# Mutations in a minibinder against an archaeal DUF6998 protein

The target was a DUF6998 domain-containing protein from an Altiarchaeales archaeon.

Target sequence: MESKQSIQKTFNEAQKQIKKLWKIQNKLSKLTTEKGDPYNRSLRILPDFVEAYACDRFNLKLSKNRNEPGYDCIDDDNKKYQIKYTVLKSKNGKERFSSYINNLKLDKFDYLIIVILNEKYEIKEVYKIPSNDLRNKKLYKFLSKDETTFKIGQAIEELRSSEYKVKR

Starting binder sequence: HSREEEREELIRELGEVLVTMYNMAMSGSVSENMAELFLRFFRYFGGRYREDILAALKDERDRRAFLEASRGVEEILS

All structures and binding outcomes here were computed, and none was checked by experiment.

## The central face of the binder and its edges

Step 1 introduced L37F and F41L into binder helix 2. L37 had rested on target D48 and F49, and F41 on target I18, L21, L43 and I45. Predicted binding seemed weaker than for the parent (the best design so far), which was retained. F37 added target I18 and A52, but L41 kept only L21 and I45, suggesting that the extra packing did not replace the ring at 41.

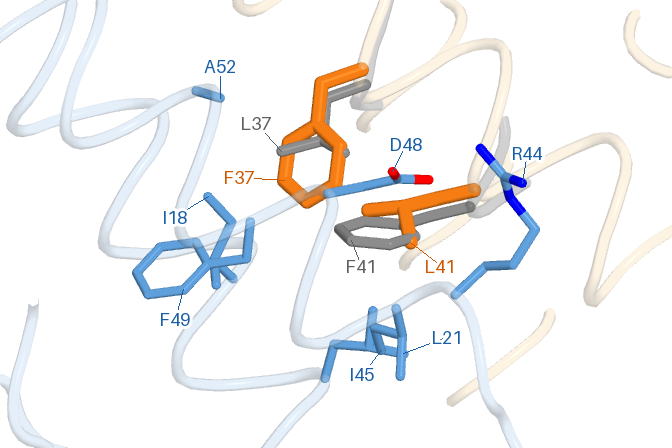
L37F and F41L near target I18, L21, D48 and F49, with old side chains gray, new ones orange and target residues blue. In every panel, a dashed line is a polar contact in that particular model; the text counts only contacts that most of the models share.

Step 2 paired L37K with R40N, replacing the leucine on target D48 and F49 and an arginine that only grazed D48. Modelled binding held steady, and the parent stayed. K37 formed salt bridges with target D48 and E51 but lay near the positive R66, which may have offset the gain. N40 made no lasting contact.

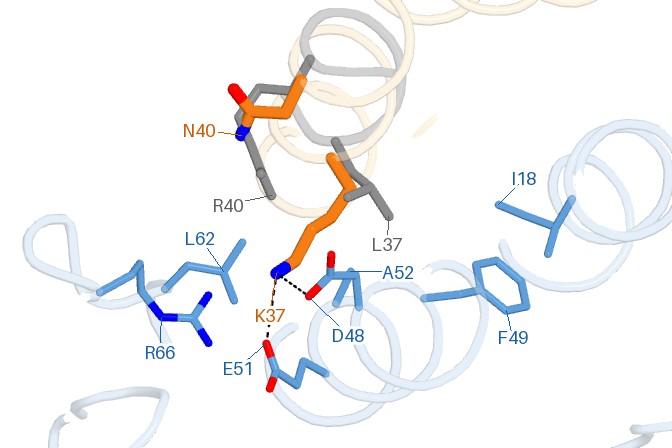
L37K and R40N near target D48, E51, L62 and R66.

Step 3 combined R3W and N33D. Binder R3 had lain against target L31 and hydrogen-bonded to its backbone, while N33 bonded to target D56 and the L60 backbone and touched L62. Predicted binding moved downward, and both mutations were dropped. W3 kept only the packing, and D33 had no stable contact. Aspartate lacks asparagine's hydrogen-bond donor, a plausible handicap beside an acid.

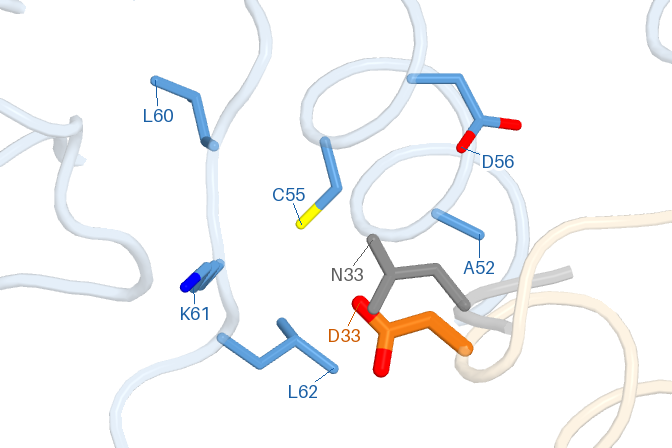
N33D near target D56, L60 and L62.

Step 4 made F45Q and R48K. Binder F45 had covered target L21, Q25, L43 and I45, and R48 had formed a salt bridge with target D37. The computed binding call was essentially unchanged, so the parent stood. Q45 hydrogen-bonded to target Q25 and still touched L43, perhaps compensating for the ring, while K48 merely brushed target Y39.

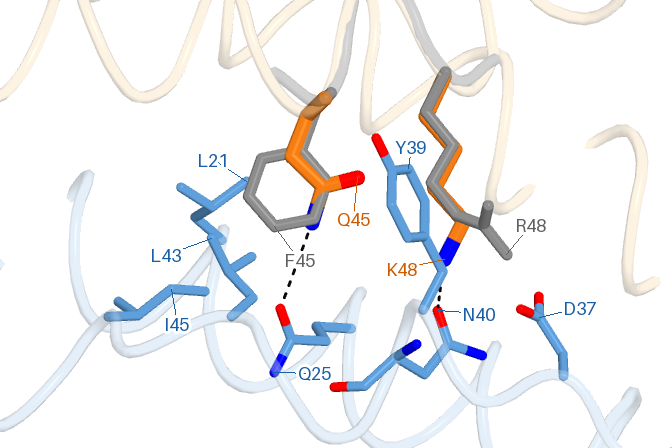
F45Q and R48K near target Q25, D37, Y39 and L43.

## The start of helix 1 and the far end of helix 2

Step 5 introduced R3Q and Y44R. Binder R3 had engaged target L31, and Y44 had leaned on target L43. The variant was expected to surpass the parent in binding and became the new parent. Q3 hydrogen-bonded to the side chain and backbone of target T32, and binder E4 and R7 reached target T33. Binder R44 kept the L43 contact, bonded to the backbone of target R44 and formed a salt bridge with target D48. Either set of polar contacts could have supplied the gain.

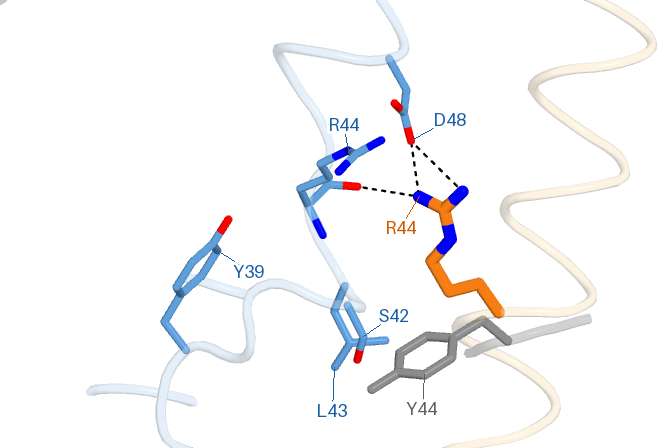
Y44R near target L43, R44 and D48.

Step 6 tested R7K and R48Q. In the new parent, R7 touched target L31, T33 and K35 and paired with D37, while R48 rested on target L43. Predicted binding strength seemed level, and neither mutation was kept. K7 preserved the salt bridge while shifting toward target T32 and Y39, and Q48 still touched L43. Arginine appeared replaceable at both sites.

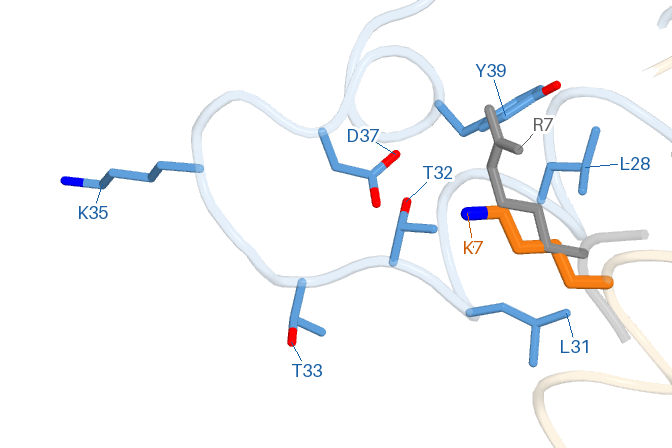
R7K near target T32, D37 and Y39.

Step 7 combined F41W and R44L. Binder F41 had contacted target I18, L21, I45 and D48, and binder R44 had touched target L43 and bonded to D48 and the nearby backbone. Modelled binding was lower, and the variant was discarded. W41 reached the same residues, but L44 kept only L43. The lost polar bonds were a likely cost, although tryptophan may also have contributed.

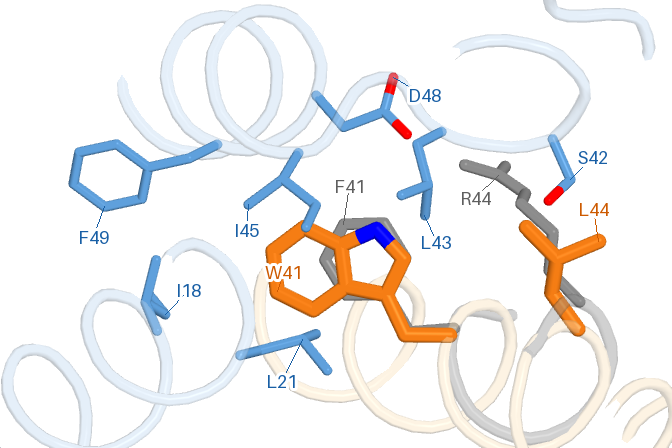
F41W and R44L near target I18, L21, L43 and D48.

Step 8 made M21V and R48M. M21, in binder helix 1, had spanned target Q17, I18 and L21, and R48 had touched target L43. Binding moved downward in the prediction, leaving the parent in place. V21 reached only Q17, and M48 shifted to target Y39. Since lysine and glutamine had been tolerated at 48, the shorter side chain at 21 was the likelier cause.

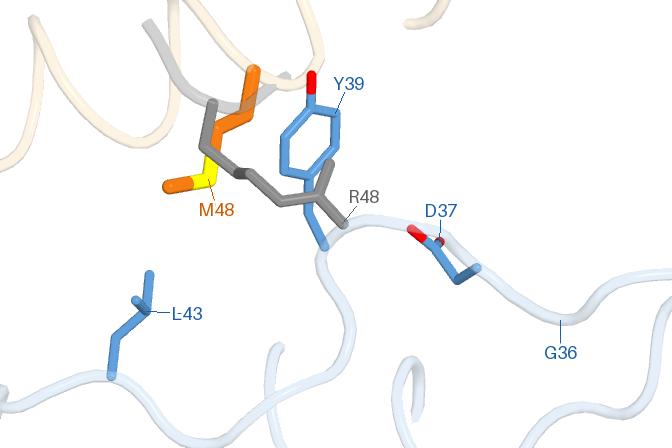
R48M near target Y39 and L43.

## The nonpolar groove and its acidic rim

Step 9 paired L14F with L37E. Binder L14 had touched target I24, and L37 had lain on target D48, F49 and A52. The predicted binding was weakened, and the pair was rejected. F14 spread onto target L21, Y39 and L43, while E37 placed a negative charge near target D48 and E51. Repulsion was a reasonable explanation, given that lysine had been tolerated there, but L14F was not tested separately.

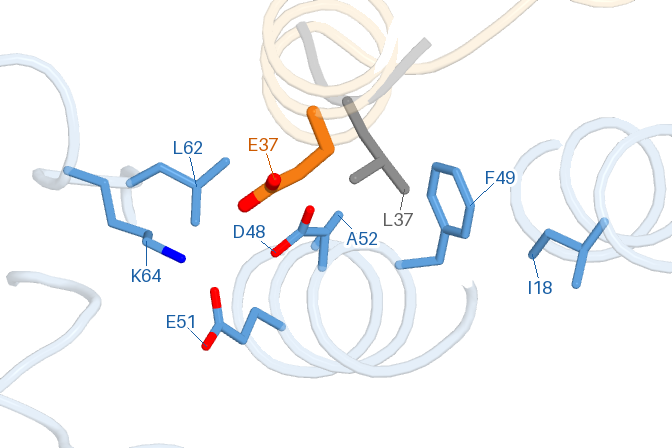
L37E near target D48, F49 and E51.

Step 10 introduced E32T and F41W. Binder E32 had formed a salt bridge with target K61, and F41 had sat among target I18, L21, I45 and D48. This variant was expected to fall short of the parent in binding and was not kept. T32 made no persistent contact, and W41 lost D48. Either the missing salt bridge or the larger ring could have been responsible.

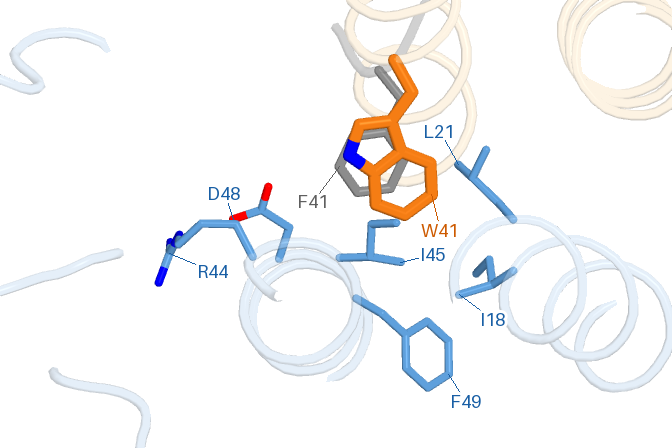
F41W near target I18, L21, I45 and D48.

Step 11 combined N33D and F38Y. Binder N33 had hydrogen-bonded to target D56 and the L60 backbone, and F38 had nestled against target A14, Q17 and I18. Predicted binding seemed far weaker, and the parent stood. D33 lost its bonds and faced the like charge of D56. Y38 kept its packing and bonded to the A14 backbone, yet binder M34 and L37 lost target Y53 and A52, respectively. Charge repulsion and a hydroxyl crowding a nonpolar site may both have contributed.

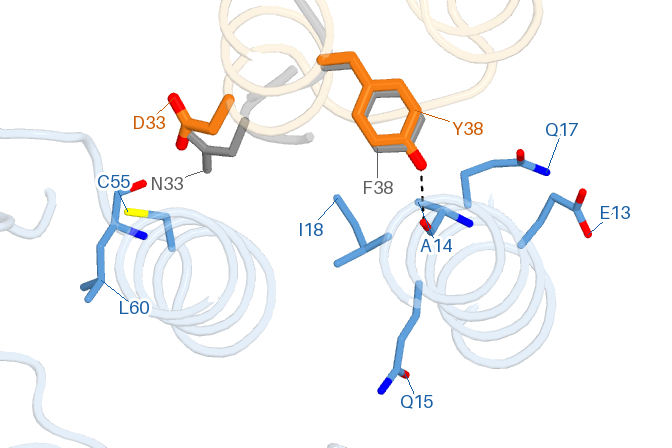
F38Y and N33D near target A14, Q17, I18 and L60.

Step 12 made I11S and F41W, changing the isoleucine on target L28 and the ring on target I18, L21, I45 and D48. Computed binding was lower, so neither was adopted. S11 hardly reached L28, while W41 kept its neighbors and hydrogen-bonded to D48. Lost packing at 11 offered one explanation. However, all three variants containing F41W had declined, which cast suspicion on tryptophan without isolating it.

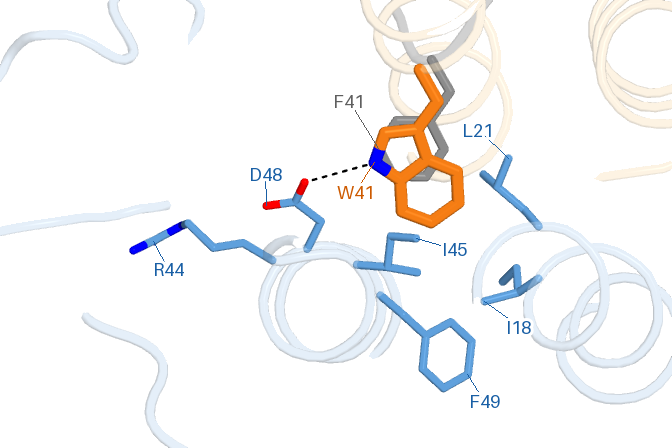
F41W near target I18, L21, I45 and D48.

Step 13 tested F41L and F45L. Both binder rings had touched target L21 and I45, with F41 also on I18 and D48, and F45 on Q25 and L43. Modelled binding moved downward, and the parent was retained. L41 held only L21, and L45 only L21 and L43. The leucines probably left this surface underfilled, with 41 the stronger suspect because glutamine had been tolerated at 45.

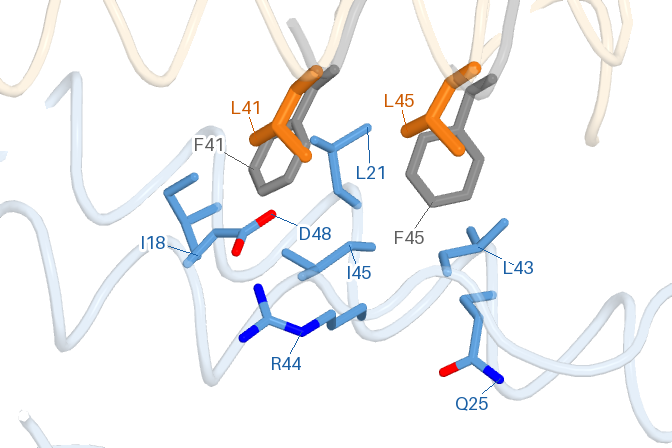
F41L and F45L near target I18, L21, L43 and I45.

## Contacts along both helices

Step 14 introduced N33H and R44K. Binder N33 had bonded to target D56 and L60, and binder R44 to target D48 and the backbone of target R44. The computed binding call was about the same, and the parent stayed. H33 kept the L60 backbone bond and lay against target A52, C55 and D56, while K44 preserved the salt bridge. A hydrogen-bond donor at 33 and a positive charge at 44 appeared sufficient.

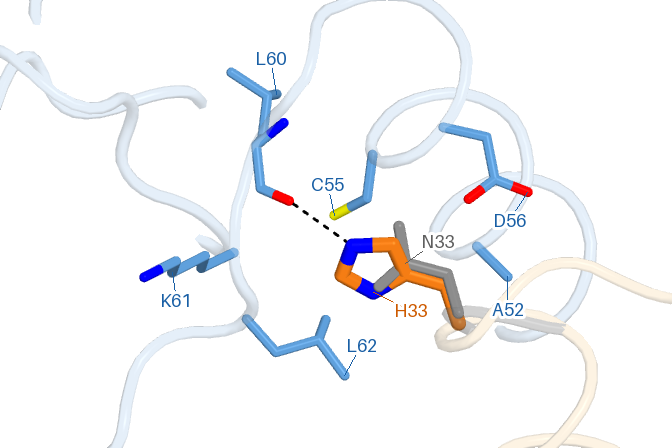
N33H near target A52, C55, D56 and L60.

Step 15 paired Q3E with L37I. Binder Q3 had touched target L31 and bonded to T32, and L37 had covered target D48, F49 and A52. The variant was expected to roughly equal the parent in binding and was not carried forward. Both new residues reproduced the old contacts. Binder E4 lost its hold on target T33 and E34, suggesting that those contacts mattered little.

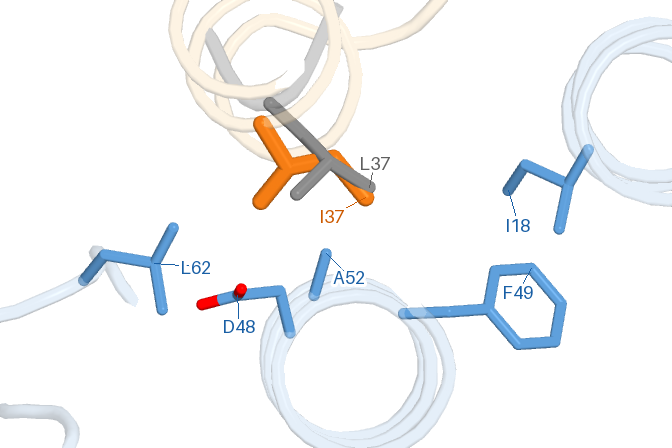
L37I near target D48, F49 and A52.

Step 16 combined E4D and R44Y. Binder E4 had touched target T33 and bonded to the E34 backbone, and binder R44 had engaged target L43, R44 and D48. Predicted binding seemed weaker, and both were dropped. D4 made no consistent contact, and Y44 touched only target Y39. Because the E4 contacts had been dispensable, this result pointed toward the charge at 44, in line with steps 5, 7 and 14.

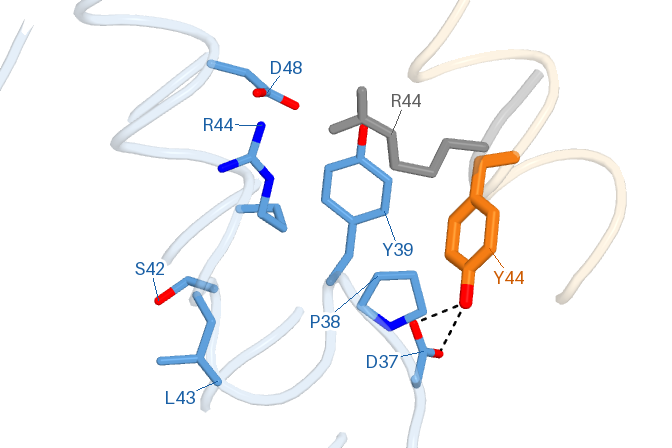
R44Y near target Y39, L43 and D48.

Step 17 made L10Y and Y49W. Binder L10 had rested on target K27 and L28, and Y49 had hydrogen-bonded to target D37. Modelled binding was steady, and the parent remained. Y10 extended to target L31, while W49 exchanged the hydrogen bond for contact with L28. These outer positions apparently accepted larger rings without a net benefit.

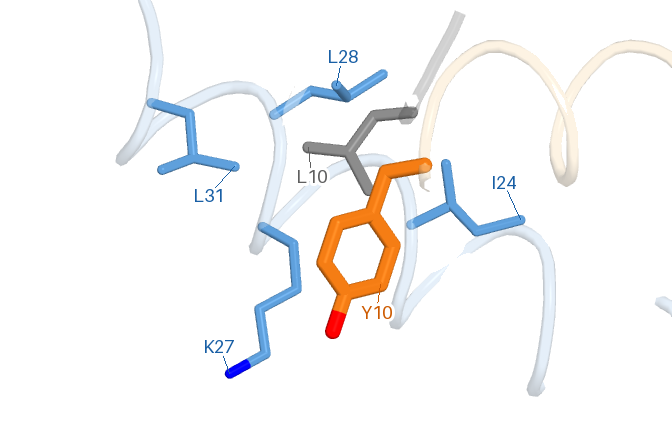
L10Y near target K27, L28 and L31.

Step 18 introduced M34F and L37T. Binder M34 had sat among target A14, F49, A52 and Y53, next to L37 on target D48, F49 and A52. Predicted binding moved upward, and both mutations were kept. F34 retained the methionine's contacts and added target F11, I18 and D56. T37 touched only D48, and binder N33 gained target A52 and L62. The ring probably filled the pocket more completely, perhaps helped by its smaller neighbor, although the mutations were not separated.

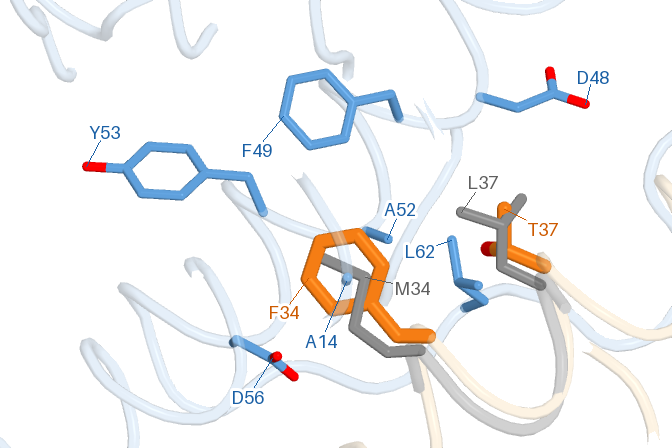
M34F and L37T near target A14, D48, F49, A52 and Y53.

## The complete interface

The best design carried R3Q, M34F, L37T and Y44R, and its predicted binding was far better than that of the starting design. Its interface was modelled with confidence, although Q3 now touched only target L31, without the earlier bonds to T32.

Final binder sequence: HSQEEEREELIRELGEVLVTMYNMAMSGSVSENFAETFLRFFRRFGGRYREDILAALKDERDRRAFLEASRGVEEILS

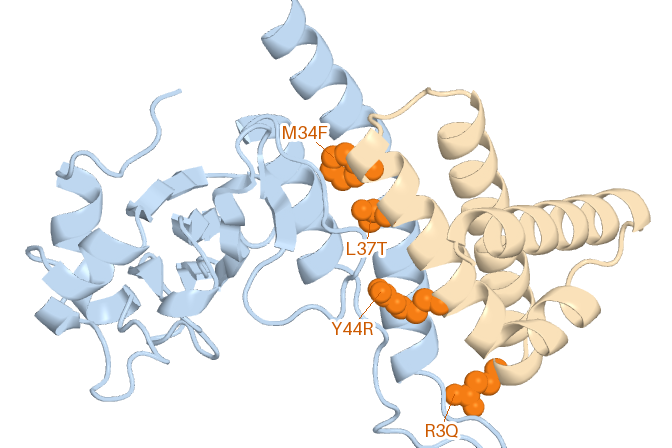
The final complex, with the target pale blue, the binder pale orange and side chains that differ from the start as orange spheres.

Although every step changed two residues, the predictions consistently favored a well-filled nonpolar core. This meant phenylalanine at binder 34 in the pocket lined by target F11, A14, F49 and Y53, phenylalanines at 38 and 41, and methionine at 21 over target I18 and L21. Binder L10, I11 and L14 continued the packing along target I24 and L28.

At the rim, the predictions favored a positive side chain at binder 44 for target D48, and a hydrogen-bond donor at 33 for target D56 and the L60 backbone. Binder 37 accepted several side chains, including threonine beside F34, while 7, 40 and 48 tolerated polar replacements.

The predictions disfavored variants with acids at binder 33 or 37, tyrosine at 38, leucine or tryptophan at 41, leucine or tyrosine at 44, smaller residues at 11 or 21, or loss of the salt bridge between binder E32 and target K61.